User: I have a nanobody and its target, a DUF861 domain-containing protein from Alphaproteobacteria.

Target: MTETRLDYERDGTTYVGEWAADVGAWRVHYDEWEFCHVLEGVCELTPDGGAPQRYTAGDSFVIEPGFSGVWRVVEPMRKRFVVRIG

Starting nanobody: QVQLQESGGGLVQAGGSLRLSCAKSGRGFIVLRMGWFRQAPGKEREFVAAITWLSGRANYADSVKGRFTILRDKGMNTAYLQMNSLEPEDTAVYYCAALLLPPRTHVVETFWGQGTQVTVSS

Here is the predicted structure of the unmutated complex.
Amino acid sequence: MTETRLDYERDGTTYVGEWAADVGAWRVHYDEWEFCHVLEGVCELTPDGGAPQRYTAGDSFVIEPGFSGVWRVVEPMRKRFVVRIG
Amino acid sequence: QVQLQESGGGLVQAGGSLRLSCAKSGRGFIVLRMGWFRQAPGKEREFVAAITWLSGRANYADSVKGRFTILRDKGMNTAYLQMNSLEPEDTAVYYCAALLLPPRTHVVETFWGQGTQVTVSS
Repeated sequence: MTETRLDYERDGTTYVGEWAADVGAWRVHYDEWEFCHVLEGVCELTPDGGAPQRYTAGDSFVIEPGFSGVWRVVEPMRKRFVVRIG
Repeated sequence: QVQLQESGGGLVQAGGSLRLSCAKSGRGFIVLRMGWFRQAPGKEREFVAAITWLSGRANYADSVKGRFTILRDKGMNTAYLQMNSLEPEDTAVYYCAALLLPPRTHVVETFWGQGTQVTVSS
């Protein structure tokens, strides 16, 4: 289960909000740029062909356009995000 | 699965009014923007109106300004297009379009309705 709340939009291209998810894992492919700041919980992002990258509360990271891999929620998590489309 | 449920079209005499609606289904998808495009036989599809979901700001094609009003109901995930002072030139298939944010990724997608015929007789 996931939840998304949007707080801000600019020019139809930049969205800011908060996202939460329960434990789970799924494949992702990003055409967008996304900044993430973890508020609670634990996640691991595993690029195709690479090692898991683990993030916990207080960590920030960027998902660059073209990323393909697995998004794993290890402990129920919450993050703030900025996504840029285009 | 996302669906856009369209309704409200039909046949109306010139000068009349119709109200189109477009309801988004699909749990977890967040509406960013909804609107309508239209296509008359032998013509290219053209923009009609759109509304930004968070702010409620509306945009209109020049050809419909003052006659059409787009509104949204955030609780029902539904957009409405009130079409007043209809003219025969408004005859077209009207397509709802929604820009949505999926629940598991933030890869924005555009979804289209099946289309609703609007026919304005003289």

How does the binder sit?

Model: All structures and binding outcomes here are computed, not measured. Numbering runs sequentially along each chain, with no antibody scheme.

The binder lies mostly against the target's strands. In CDR3, H106 packs against target W19, E34, F81 and V83 and hydrogen-bonds to E34. Around it, binder P103, R104 and V108 make backbone hydrogen bonds, while T105 and V107 rest on target V28 and Y30, respectively. CDR1's I30 and L32 cover target T4, L6 and Y15, and CDR2's T52 and L54 meet target E9 and Y8.

User: In the first round, is R27Y+L54Q worse at binding than the starting design?

Model: Yes, it is predicted to be worse. R27 in CDR1 has no stable contact, while L54 lies against target Y8. A polar glutamine may suit that ring less, but the variant cannot be placed reliably, so the cause is uncertain.

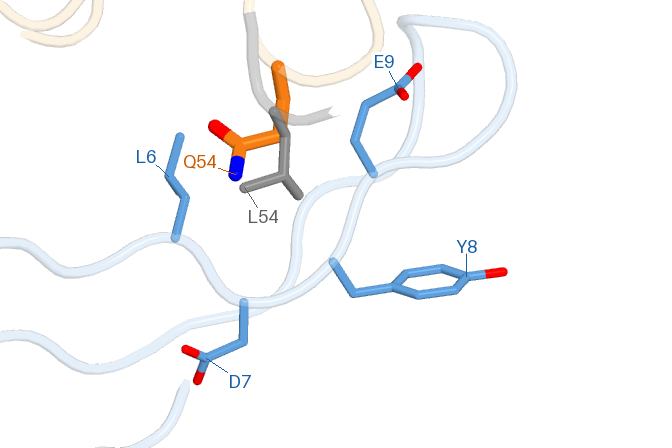
L54Q near target L6, Y8 and E9, with the old side chain gray, the new one orange and target residues blue. In every panel, a dashed line is a polar contact in that particular model; the discussion ignores those that don't recur across predictions.

User: Could R33L+H106I+V107H cost the binder some of its grip?

Model: Yes, the predicted grip loosens. No trustworthy binding arrangement emerges. R33 in CDR1 only grazes target G12, so I suspect CDR3: isoleucine cannot replace H106's hydrogen bond to target E34, and histidine adds bulk beside target Y30. The starting design remains the current lead.

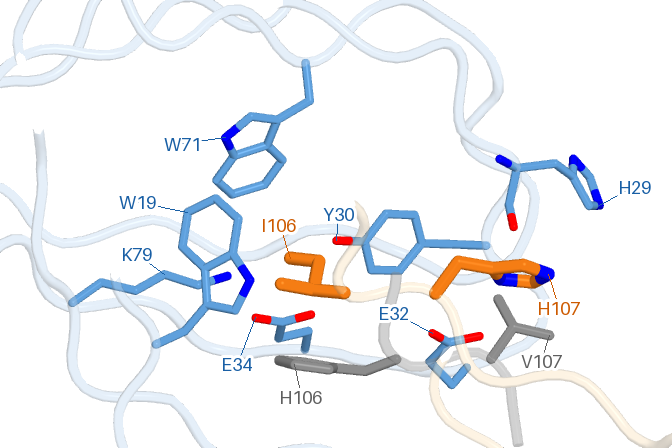
H106I+V107H among target W19, Y30, E32 and E34.

User: Rate P103T+H106T+V107T as a change to binding.

Model: Neutral, most likely, so it is not kept. T103 retains proline's backbone bonds. T106 still packs on target W19 and F81 and hydrogen-bonds to Y30, E34 and K79, while T107 stays on target Y30. Binder I30 loses target L6 and R104 loses its bond to target W26, so gains and losses may cancel.

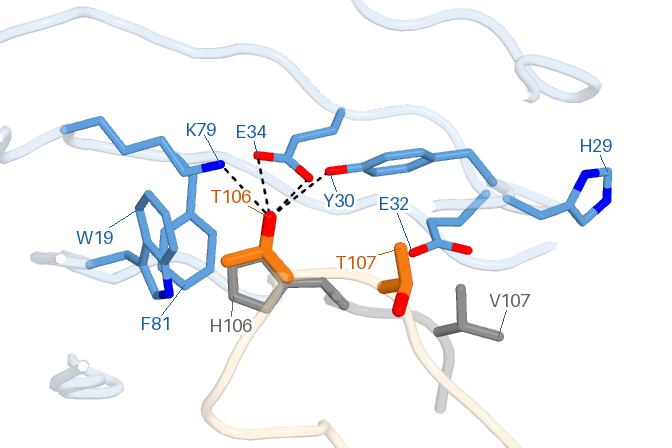
H106T+V107T among target W19, Y30, E34 and K79.

User: Predict the effect of L101M+V107T on complex formation.

Model: Complex formation is predicted to be favored, making this the current lead. In CDR3, M101 brushes target T4 and L6 as leucine does, and also reaches V83. T107 keeps valine's packing on target Y30 and E32, with a hydroxyl that may suit these polar surroundings. Binder T105 and H106 both gain contact with target Y30. Neither mutation can be credited alone.

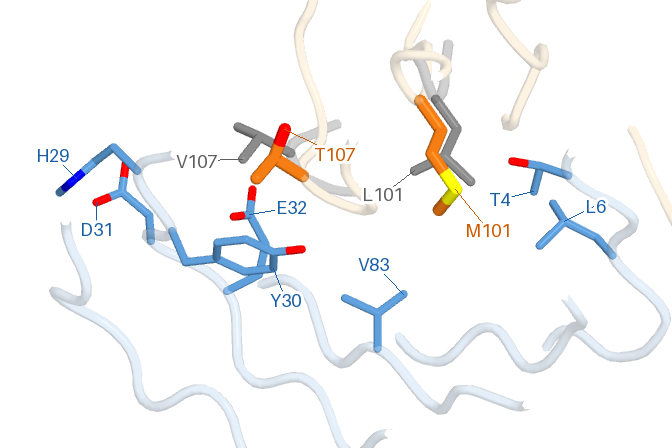
L101M+V107T with target T4, L6, Y30, E32 and V83.

User: Is P103G+T105I likely to harm binding?

Model: No, it is likely neutral, and the current lead stands. G103 keeps the backbone bonds to target T2 and W19 and adds one to T4. I105 covers target V28 and Y30 just as threonine does, suggesting that the hydroxyl is dispensable here.

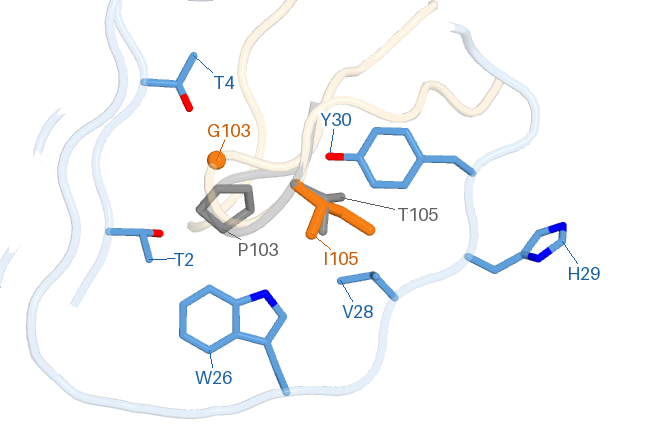
P103G+T105I beside target T2, T4, V28 and Y30.

User: Does T52I bind worse than the current lead?

Model: No, it is predicted to bind better and is carried forward. Both residues pack against target E9, so the contacts do not explain the gain. The larger isoleucine may cover the nonpolar stem of that glutamate more fully.

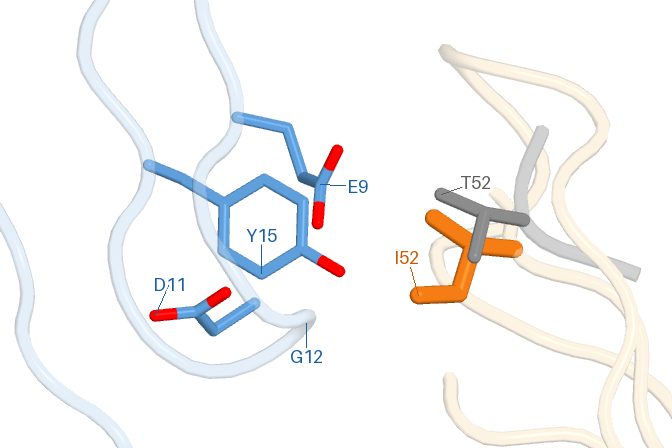
T52I near target E9, D11, G12 and Y15.

User: Could I30Q+L32F+V108E weaken the hold on the target?

Model: Yes, the predicted hold weakens greatly, and no dependable complex is found. Three aliphatic contacts change together: binder I30 on target T4 and L6, L32 on target Y15, and V108 on target E32 and I85. A glutamate could be repelled by target E32, but any of the three may be responsible.

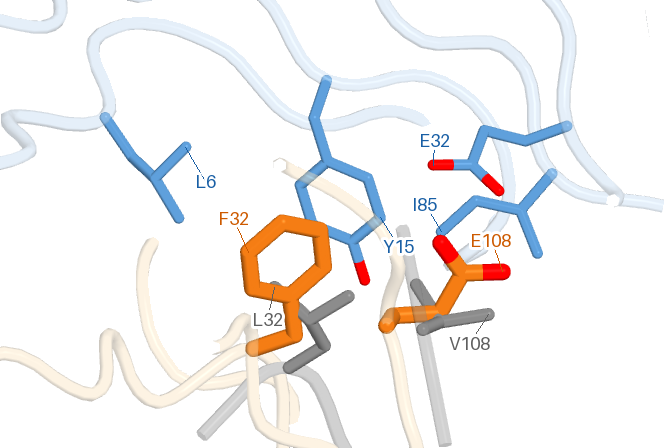
L32F+V108E near target L6, Y15, E32 and I85.

User: How would you rate I30L+L99A+R104K?

Model: Very harmful, most likely. L30 and K104 keep their predecessors' contacts. A99 in CDR3 gives up a faint touch on target I85, and binder H106 loses its backbone bond to target Y30. That seems too little to explain the drop, though L99 might help support the loop.

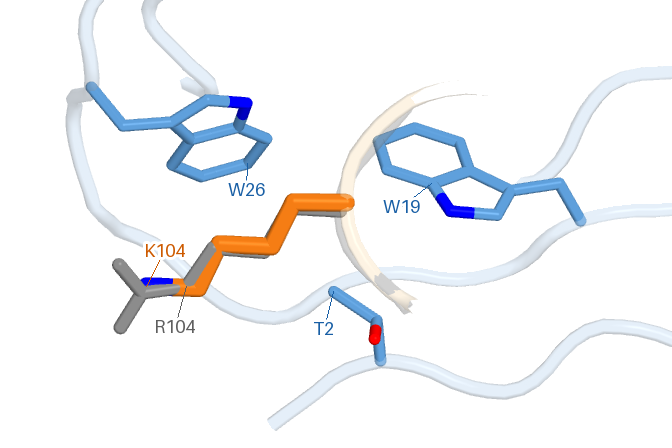
R104K beside target T2, W19 and W26.

User: What does R104A do to complex formation?

Model: It is predicted to leave it unaffected, and is not kept. Alanine loses the backbone bond to target W26 but still packs there and also meets target T2. Arginine's length and charge appear unnecessary.

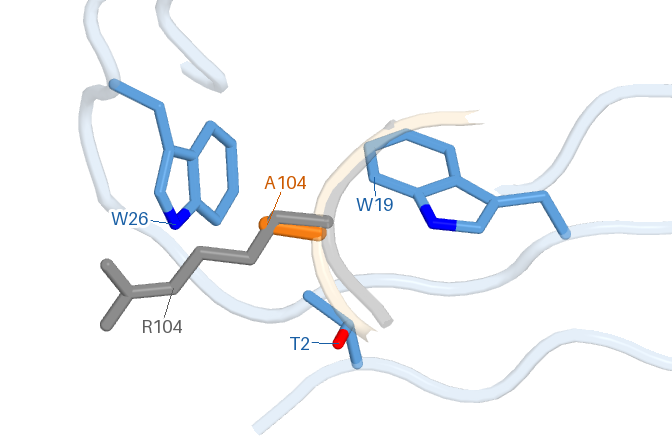
R104A beside target T2, W19 and W26.

User: Is S55L+T107N likely to be harmful?

Model: Yes, it is likely harmful. Position 55 in CDR2 only skims target E9 with either residue. N107 hydrogen-bonds to the backbone of target H29 and D31 and stays on Y30, but leaves E32. Binder H106 also loses a bond to target K79. The new hydrogen bonds may not repay the disturbed fit.

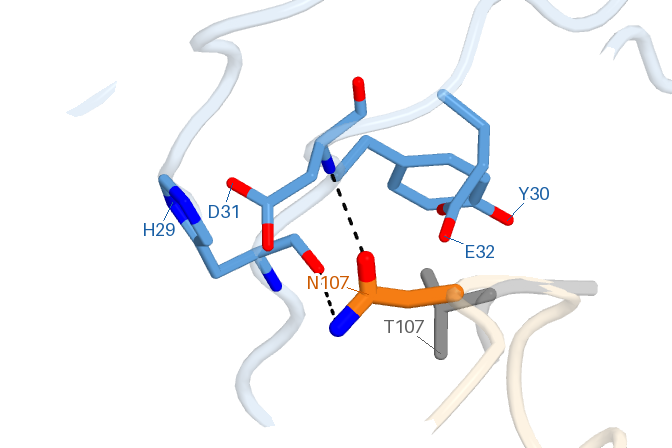
T107N beside target H29, Y30, D31 and E32.

User: Is I52R a worse binder than the current lead?

Model: No, the two are predicted to be comparable, so isoleucine stays. Arginine replaces packing on target E9 with a salt bridge and leans on target D11. An exposed charge pair competes with water, which may be why it adds nothing.

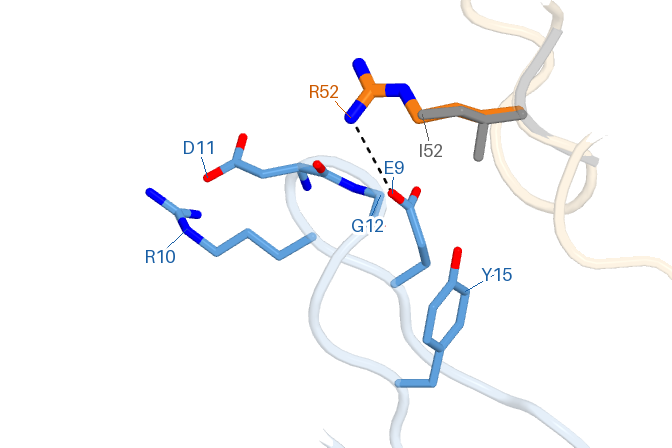
I52R near target E9, D11 and G12.

User: Could R104L+T107S+V108L loosen the grip?

Model: Yes, the modelled grip loosens. L104 and L108 preserve the earlier contacts. S107 bonds to the backbone of target H29 but no longer packs on Y30 and E32. Threonine's missing methyl group is a plausible cause, though it is not isolated here.

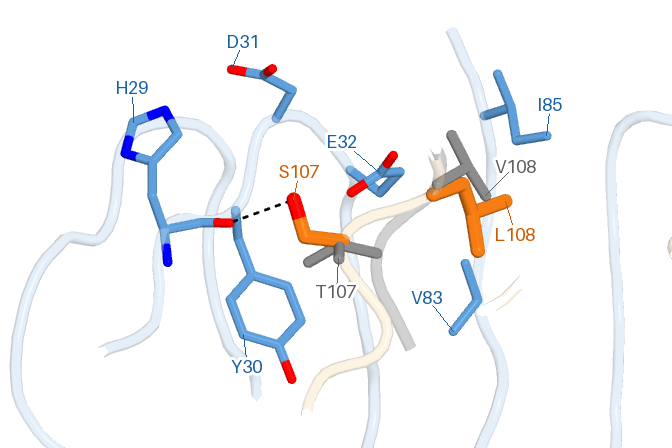
T107S+V108L with target H29, Y30, E32 and I85.

User: Rate L32F+R33T+T107K for binding.

Model: Strongly harmful, most likely. F32 spreads from target Y15 onto L6 and I85, and T33 brushes Y15 instead of G12. K107 trades its packing for a salt bridge with target D31 and a backbone bond to E32. Meanwhile CDR3 loses backbone bonds to target W19 and Y30, suggesting that the larger residues unseat it.

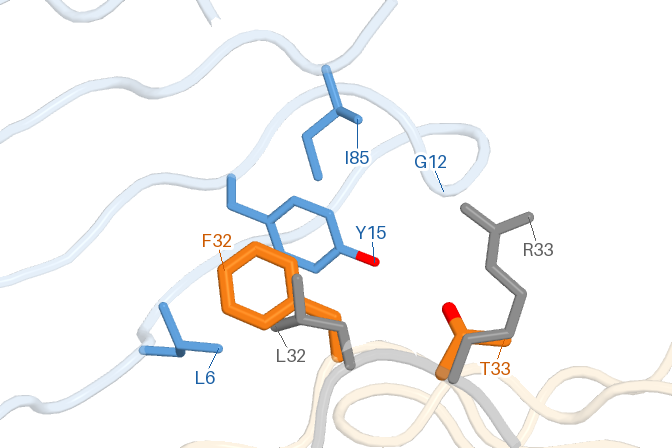
L32F+R33T near target L6, G12, Y15 and I85.

User: Predict how P103V affects complex formation.

Model: Complex formation is predicted to be favored, and this becomes the current lead. Valine keeps the backbone bond to target W19, moves the other from T2 to T4, and packs on T4. Binder R104 shifts its backbone bond from target W26 to W19. The earlier glycine variant makes similar bonds without a gain, so valine's packing may be what matters.

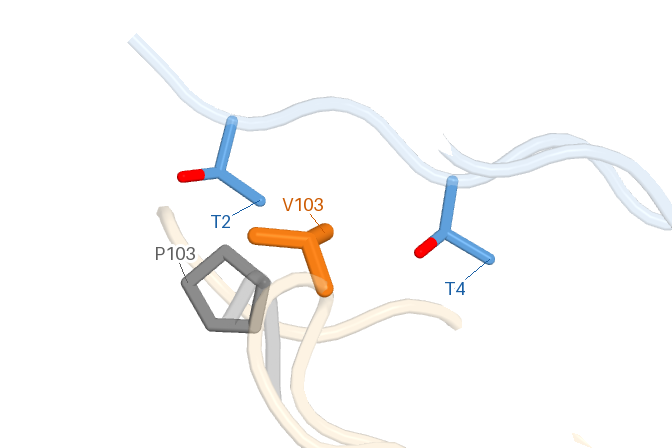
P103V beside target T2 and T4.

User: Is L54M+P102R+H106T likely to hurt binding?

Model: No, it is likely beneficial, and all three mutations are kept. Where leucine touches target Y8 and E9, the flexible M54 also reaches L6, D7 and Y15. Position 102 in CDR3 has no lasting contact before or after. T106 drops the bond to target T4 but keeps the one to E34, along with packing on W19 and F81. Binder M101 now packs on target L6 and F81, perhaps using space that histidine vacates. The credit cannot be divided among the three.

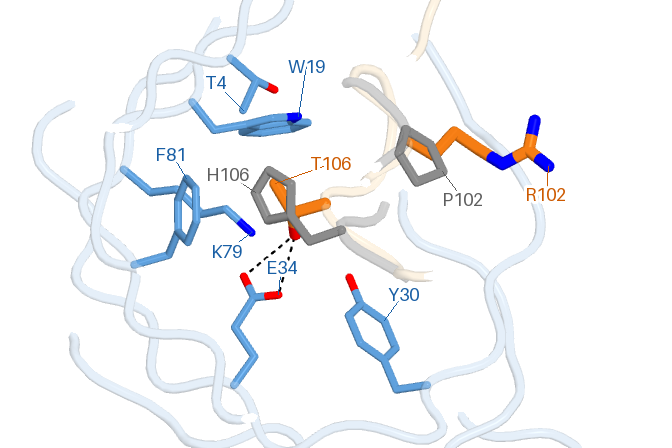
P102R+H106T with target T4, W19, E34 and F81.

User: Does L32F alone bind worse than the current lead?

Model: Yes, it is predicted to be far worse. Phenylalanine adds packing on target L6 and I85 and a backbone bond to Y15, but binder M54 loses target D7 and Y15. The rigid ring probably crowds a site that fits leucine. It may also account for much of the loss in both earlier rounds containing L32F.

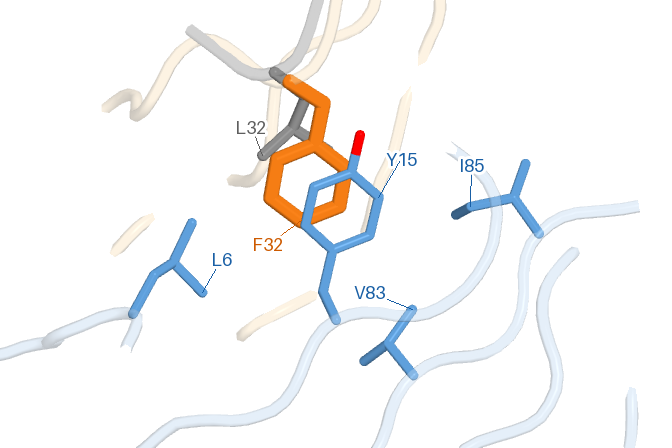
L32F among target L6, Y15, V83 and I85.

User: Could S55G cost any grip?

Model: No, the predicted grip stays as before, so serine remains. Both residues merely graze target E9, leaving little to lose.

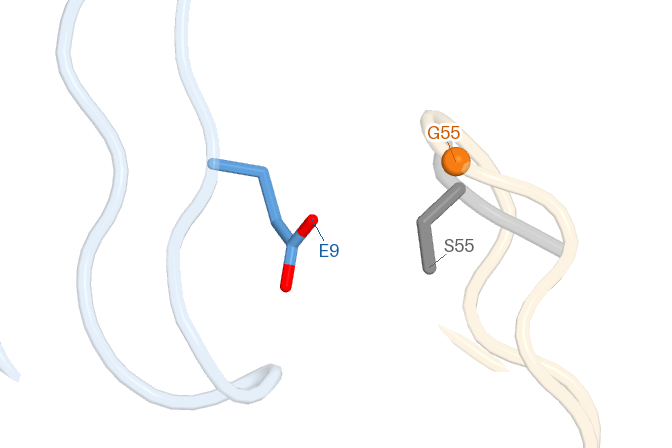
S55G beside target E9.

User: Which design is best overall?

Model: The one carrying T52I+L54M+L101M+P102R+P103V+H106T+V107T. It is predicted to bind far better than the start, with a confidently modelled interface.

Final nanobody: QVQLQESGGGLVQAGGSLRLSCAKSGRGFIVLRMGWFRQAPGKEREFVAAIIWMSGRANYADSVKGRFTILRDKGMNTAYLQMNSLEPEDTAVYYCAALLMRVRTTTVETFWGQGTQVTVSS

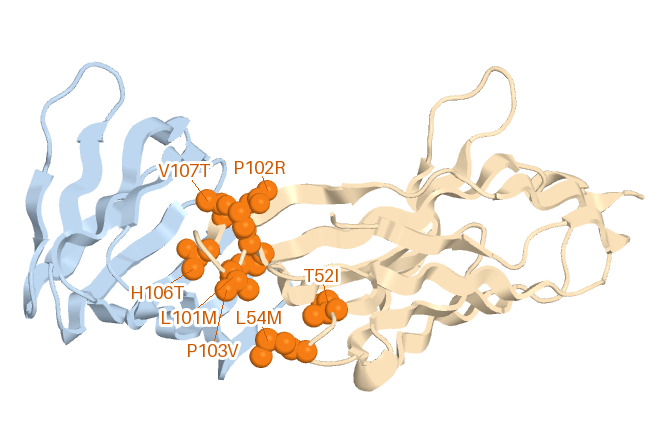
The final complex, with the target pale blue, the binder pale orange and side chains that differ from the start as orange spheres.

User: What does this target want from a binder?

Model: The predictions favor a CDR3 held by backbone hydrogen bonds from positions 103, 104, 105 and 108 to target T4, W19, Y30 and E32, with compact side chains along much of that stretch. Valine suits 103, against target T4. Binder 106 appears to need a residue that both packs on target W19 and F81 and hydrogen-bonds to E34, as threonine and histidine do. At 107, the predictions favor threonine's branched shape against target Y30.

Aliphatic residues supply the surrounding packing: binder I30 on target T4, L32 on Y15, I52 on E9, M54 across L6 to E9, M101 on L6, F81 and V83, and V108 on I85. Binder positions 55, 104 and 105 look more tolerant.

The clearest thing to avoid is phenylalanine at binder 32. Histidine, asparagine, serine or lysine at 107, glutamine at 30 or 54, and glutamate at 108 are also suspect, though they appear only in combinations. Extra contacts or salt bridges do not by themselves improve predicted binding, especially when existing packing is displaced.